# Designing a Nanobody Against a Bacterial Fe2OG Dioxygenase Domain

The target is a bacterial Fe2OG dioxygenase domain-containing protein, and the binder is a nanobody.

Target sequence: MQTPAIYLKPDFLPASDELFKRLKKEVIWDERMRARKTASFGVAYDYSQISYAETEMPEFLQVICKDIENELGFLPNNCLLNFYLDGHSSMGFHSDSTDELAEGSGVAIVSLGSLRHIAYRSKEDKNQEYFYPLPAGGLLYMSASIQEEWLHAIPKEPGAGERISLTFRKIVKKA

Starting nanobody: EVQLVESGGGVVQPGGSLRLSCVASRITVSLSQMAWYRQTPGNQRDWLATIVDSGATNYADSVKGRFTVSRDNAKNTVYLQMNSLRPEDTALYYCRDILPDYWGQGTLVTVSS

The predicted pose of the binder on its target:
Amino acid sequence: MQTPAIYLKPDFLPASDELFKRLKKEVIWDERMRARKTASFGVAYDYSQISYAETEMPEFLQVICKDIENELGFLPNNCLLNFYLDGHSSMGFHSDSTDELAEGSGVAIVSLGSLRHIAYRSKEDKNQEYFYPLPAGGLLYMSASIQEEWLHAIPKEPGAGERISLTFRKIVKKA
Amino acid sequence: EVQLVESGGGVVQPGGSLRLSCVASRITVSLSQMAWYRQTPGNQRDWLATIVDSGATNYADSVKGRFTVSRDNAKNTVYLQMNSLRPEDTALYYCRDILPDYWGQGTLVTVSS
């Protein structure tokens, strides 16, 4: 039975509640998406047909980038934030583009706030679905190759509270 | 059961060289993201180098130019060539398959005069 190739570390960021409160208060959120609020830091990145211009990555995110490098072997230069206001806030099934990802890297997600789940659905066998918890302070890593075989989602989850995800990538712009 | 077995550690003088080996079983190193880490007492494991399935490599700044990761696909083995060794390179060195996250037992490198 094939499962998605992911890495989970639930105790990655120990002071996650403090960071959650800080980001909720201080980030200027982009509200162009209906399902959730967003913000982007670091090198420019396009996601879901929305362009995010380059902006300076704050020192506290740079520290997390170094922790990710030590954990996973690549140094992110972009962080896309998603703010889920409640359990109706969601992300539908999709695959990420890998065109701009540095070779040997993938997508690293640090979760803050309310527990949510990530769902994976096989592109080859749509009856194969897997669910993994995304606890506060946890790290999930998925390799670039997973995007070829799997769709992923953050399903609606009635009763869930506020969540912020920090999605880290190493972006390489093509000339 | 996946096994990663490191070897090649030992005692070496400053400026010397060592080559570490990591023999893998039940995974194929040429299809994996393989990495080397080291750990000193009281500290977390530090990432040093990665070789990915394409053969591309990445290095931590602390070892760039001195350490080289490579592999021999026929022997299912990953290597770390360590040159210009310094006393601060003294550590327990680990091989890792990052996904789905397997670790070896480590091999000790001591750099001392």

Every structure and every effect on binding described here is a reasonable guess from a structure prediction model, and none has been measured. Residues are numbered sequentially along each chain, not by an antibody numbering scheme.

## CDR3 beside Y7, E71 and L72

The first variant makes two changes in the nanobody's CDR3, R96K and I98R. In the starting design, which is the first baseline, the side chain of R96 hydrogen-bonds to the backbone of target E71, and I98 rests against target L72. The variant ranks far lower, so the baseline stays. The model no longer settles on a clear placement for either new residue, so there are no new contacts to compare. I98R probably hurts by putting a charge where a greasy side chain met a leucine, but the two changes came together and their effects can't be separated.

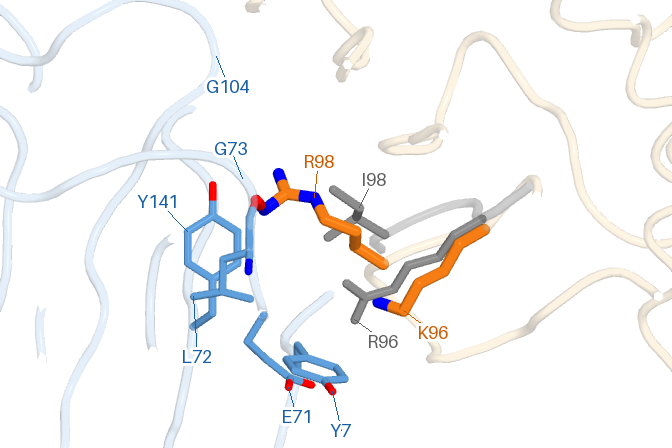
R96K and I98R near target residues Y7, E71, L72, G73, G104 and Y141, with old side chains in gray, new ones in orange and the target in blue. Only one of the repeated predictions is pictured each time, with dashes for its possible hydrogen bonds; the text goes by what most predictions agree on, which may be fewer bonds.

The next variant changes two neighbors further along CDR3, L99N and P100Q. L99 lies against a largely greasy patch of the target (A5, I6, Y7, Y141 and S143), while P100 has no lasting contact. This variant ranks far higher and becomes the baseline. N99 only grazes A5, I6 and Y7, and Q100 touches nothing consistently, so the gain doesn't come from better contacts at the changed positions. Other contacts shift: the binder's Q33 now hydrogen-bonds to and lies against Y141, and N58 bonds to the backbone of G104, while S54 loses its hydrogen bond to E103. Those new contacts may account for part of the gain. Which of the two changes matters is still open.

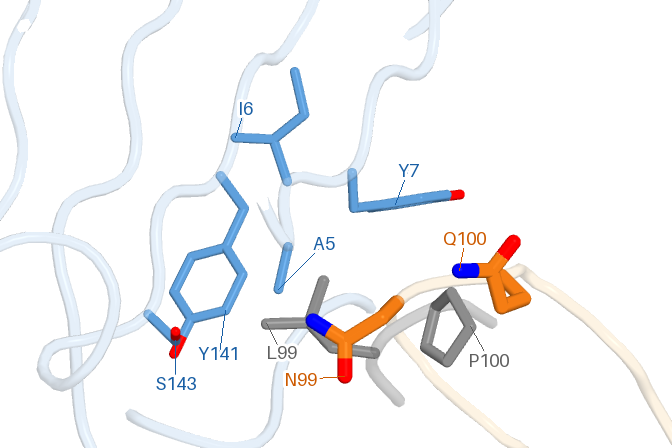
L99N and P100Q near target residues A5, I6, Y7, Y141 and S143.

## CDR2 over G73 and G104

V52P changes a CDR2 residue that sits against target G104. Proline is also nonpolar, but its side chain loops back onto the backbone and makes it rigid. Predicted affinity is far lower, and V52 is kept. P52 still sits against G104, but nearby N58 loses its hydrogen bond to the backbone of G73. The stiffer backbone may suit this loop poorly.

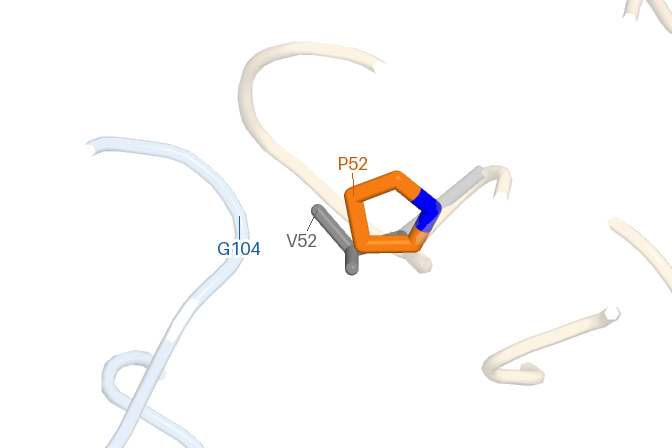
V52P beside target residue G104.

T50S trims a CDR2 side chain by one methyl group and keeps its hydroxyl. T50 makes only slight contact with target L72 and G73. The variant ranks higher, and S50 joins the baseline. S50 grazes G73 alone, while Q33 gains a hydrogen bond to the backbone of L72 and no longer lies against Y141. A smaller side chain may simply fit better here.

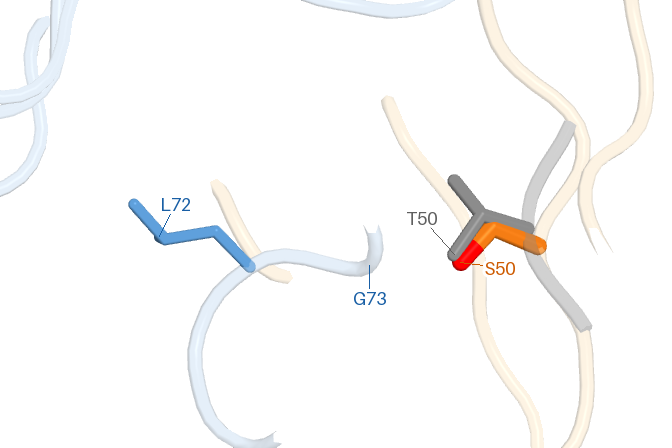
T50S near target residues L72 and G73.

## L72 and the E103 side of the interface

I98M returns to the CDR3 position that rests against L72, this time on its own. Methionine is also greasy, but it is longer and unbranched. The variant ranks lower, and I98 stays. M98 still covers L72, but D53 in CDR2 loses its hydrogen bond to target S145. Since both residues are greasy, the difference probably lies in shape rather than polarity.

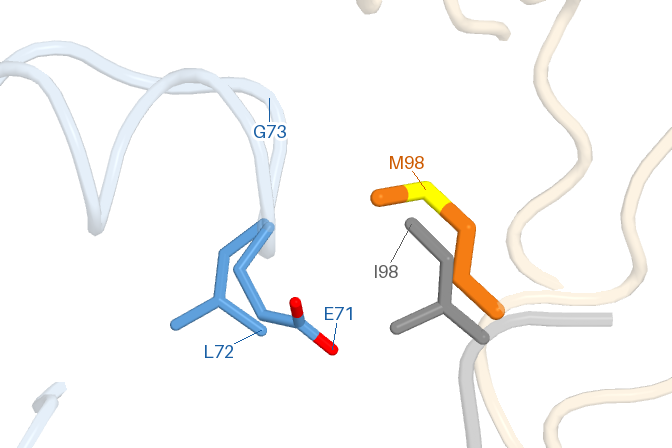
I98M near target residues E71, L72 and G73.

S54I replaces a small polar CDR2 residue with a larger greasy one. S54 bonded to E103 in the starting design, but in the current baseline it has no lasting contact with the target. Predicted affinity is far lower, and S54 stays. I54 makes no lasting contact either, and no other contact is seen to change, so the contacts don't explain the size of the drop.

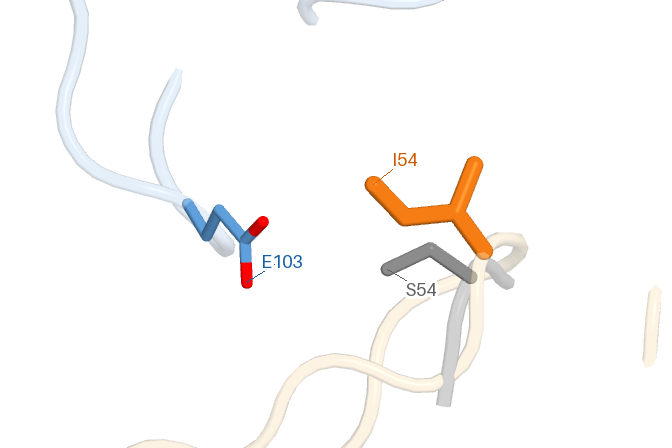
S54I near target residue E103.

I98N puts a polar amide at the position facing L72. I98 still rests against that leucine in the baseline. The variant ranks far lower and is dropped. N98 only brushes Y7, E71 and L72, and N58 loses its bond to the backbone of G73. The likely reason is polarity: asparagine is a poor partner for a leucine.

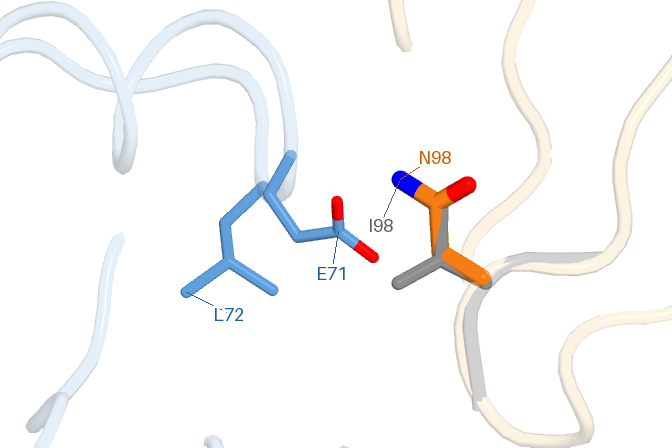
I98N near target residues E71 and L72.

## CDR3 at Y7, CDR2 at G104

D101E lengthens an acidic CDR3 side chain by one carbon and keeps its negative charge. D101 lies against target Y7. The variant ranks far lower, so D101 remains. On paper the contacts improve, because E101 still lies against Y7 and also hydrogen-bonds to it. The charge is the same, so the extra length is the likelier problem, though the contacts don't show why it costs so much.

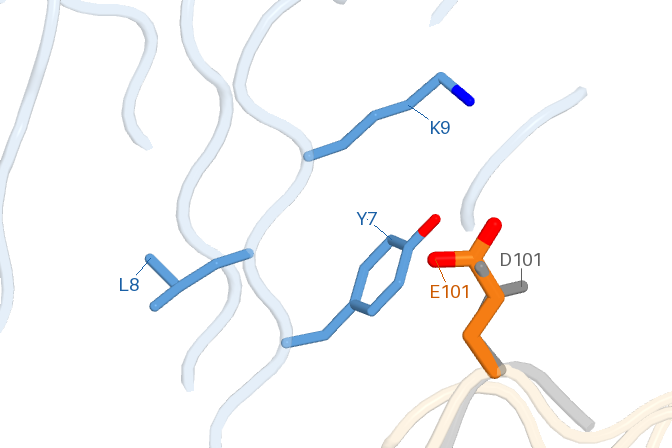
D101E near target residues Y7, L8 and K9.

V52I adds a single carbon to the CDR2 residue resting on G104. Predicted affinity is lower, and the baseline is unchanged. I52 keeps the contact with G104, but D53 loses its hydrogen bond to S145. The added bulk may be slightly too much for this spot.

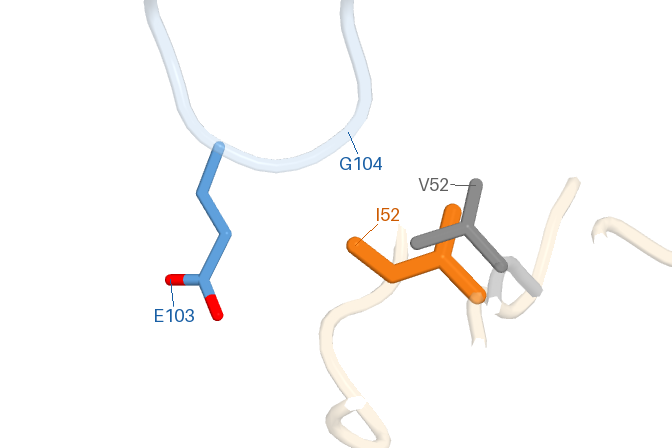
V52I near target residues E103 and G104.

Another variant pairs two CDR3 changes, I98V and D101R. The first shortens the side chain against L72, and the second swaps the negative charge beside Y7 for a positive one. The variant ranks far lower, and neither change is kept. The model finds no clear placement for V98 or R101. Reversing the charge at 101 is the more drastic step, but nothing here shows which change is to blame.

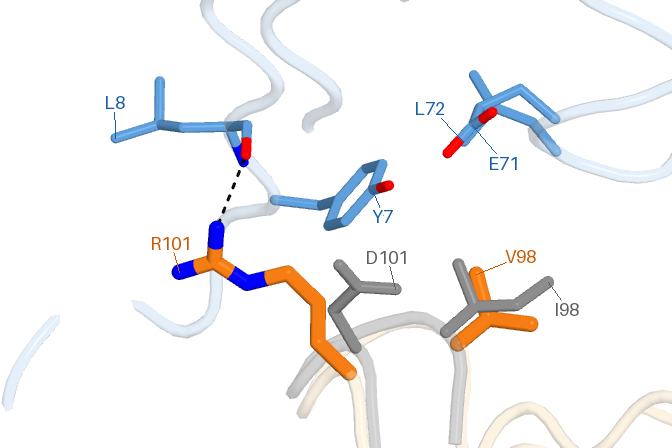
D101R and I98V near target residues Y7, L8, E71 and L72.

S54Y and R96Y place a tyrosine in each of two loops. S54 still has no lasting contact. R96 has become a busy residue in the baseline: its side chain hydrogen-bonds to Y7 and to the backbone of E71, and forms a salt bridge with E71. The variant ranks far lower and is set aside, with neither tyrosine clearly placed. Tyrosine has no positive charge to pair with E71, which may explain part of the loss, but S54Y could contribute too.

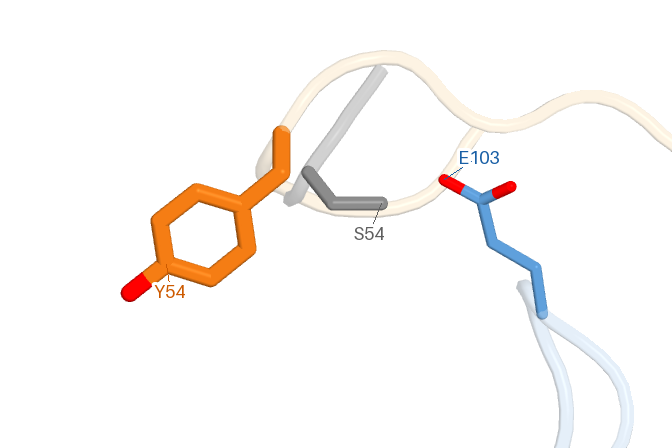
S54Y, laid onto the earlier design's pose, near target residue E103.

V52N swaps the small greasy side chain over G104 for a polar one of similar size. Predicted affinity is far lower, and V52 stays. N52 only skims G104. With size nearly matched, the added polarity is the likely cause.

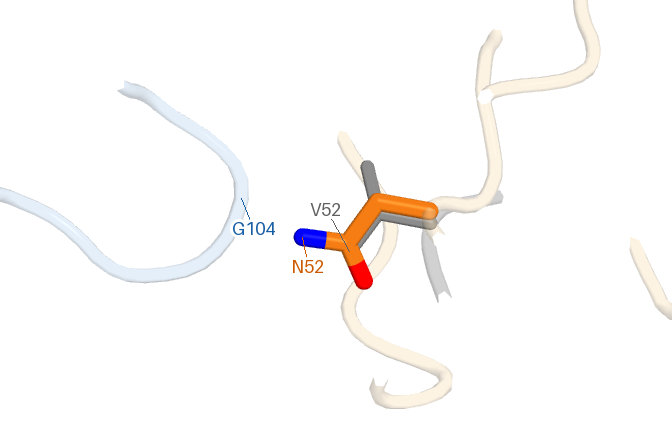
V52N beside target residue G104.

## S50, I98 and L99 around the target's edge

S50H puts a bulky aromatic ring where the baseline's small serine grazes G73. The variant ranks far lower, and S50 is kept. H50 makes more contact with G73 than serine did, but N58 gives up its bonds to the backbones of G73 and G104 and takes one to the backbone of E103 instead. The larger ring probably disturbs the neighboring contacts.

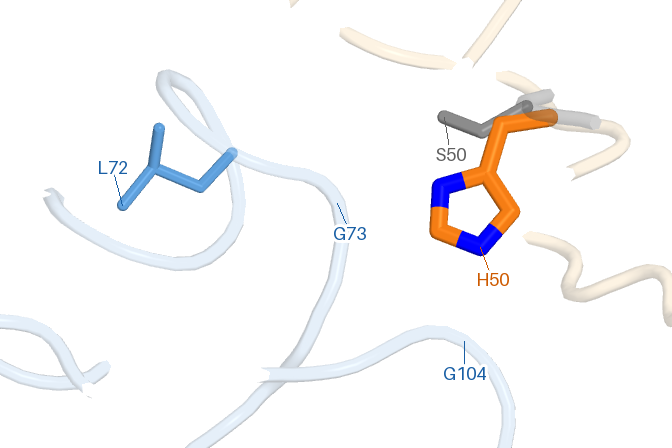
S50H near target residues L72, G73 and G104.

S54W and I98L are tried together, a large aromatic ring in CDR2 and a reshaped greasy side chain in CDR3. S54 has no lasting contact, and I98 lies against L72. The variant ranks far lower, and the baseline stands. Neither new residue is clearly placed. Leucine is as greasy as isoleucine, so polarity can't explain the loss, and the two changes can't be told apart.

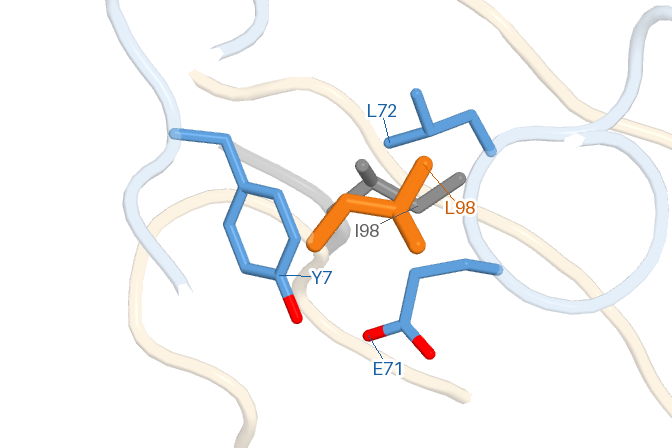
I98L near target residues Y7, E71 and L72.

N99L brings back the starting design's leucine at position 99, now next to Q100 and with S50 in CDR2. N99 only grazes A5, I6 and Y7. The variant ranks higher and becomes the baseline. L99 settles against A5 and Y141, and a greasy side chain plausibly suits that surface better than a polar amide.

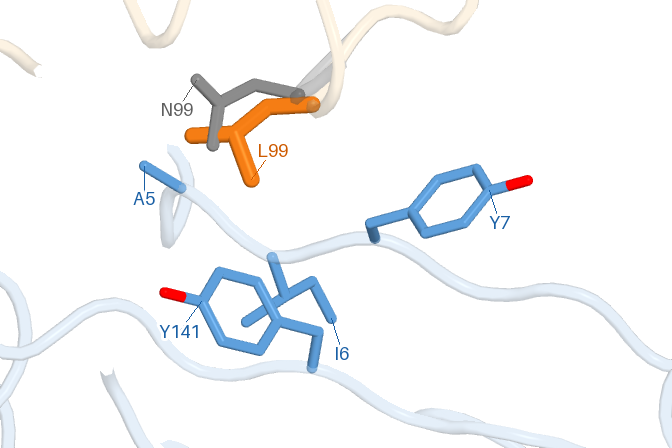
N99L near target residues A5, I6, Y7 and Y141.

This is the best design overall, and it ranks far higher than the start. It differs from the starting nanobody at only two positions, T50S and P100Q.

Final sequence: EVQLVESGGGVVQPGGSLRLSCVASRITVSLSQMAWYRQTPGNQRDWLASIVDSGATNYADSVKGRFTVSRDNAKNTVYLQMNSLRPEDTALYYCRDILQDYWGQGTLVTVSS

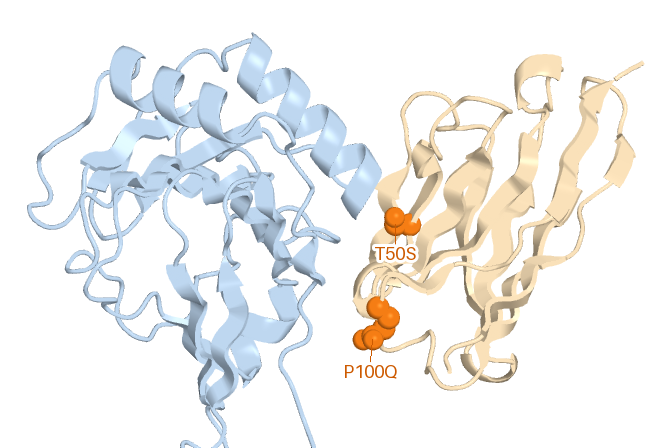
The whole final complex, with the target in pale blue, the nanobody in pale orange and the side chains that differ from the start as orange spheres.

## What this target wants from a binder

The predictions favor a greasy contact on L72, and isoleucine at 98 serves it best. Methionine ranks lower and asparagine far lower. Arginine, valine and leucine were tried only alongside other changes, so their own effects are uncertain.

Position 99 favors leucine over asparagine against A5 and Y141, at least with Q100 beside it. That hints that P100Q drove the early gain, though it was never tested alone.

Over G104, position 52 wants valine: proline and asparagine rank far lower, and even isoleucine ranks lower. Position 50, near G73, favors a small side chain, with serine ahead of threonine and histidine far behind.

Two charged positions look worth keeping. R96 pairs with E71 and also bonds to Y7, although both of its replacements were tested in combinations. D101 sits against Y7, and the longer glutamate is predicted to be much worse, even though D101 lies close to the like-charged E71.

S54 is best left as a small polar residue. Isoleucine there ranks far lower for no visible reason, while tyrosine and tryptophan were tested only in failing pairs.

The framework also contributes: Y37 bonds to the backbone of N70 and E71, R45 and W47 form backbone hydrogen bonds to N70, and W47 covers E69, N70 and G73. None of these was varied, so the safest course is to leave them alone.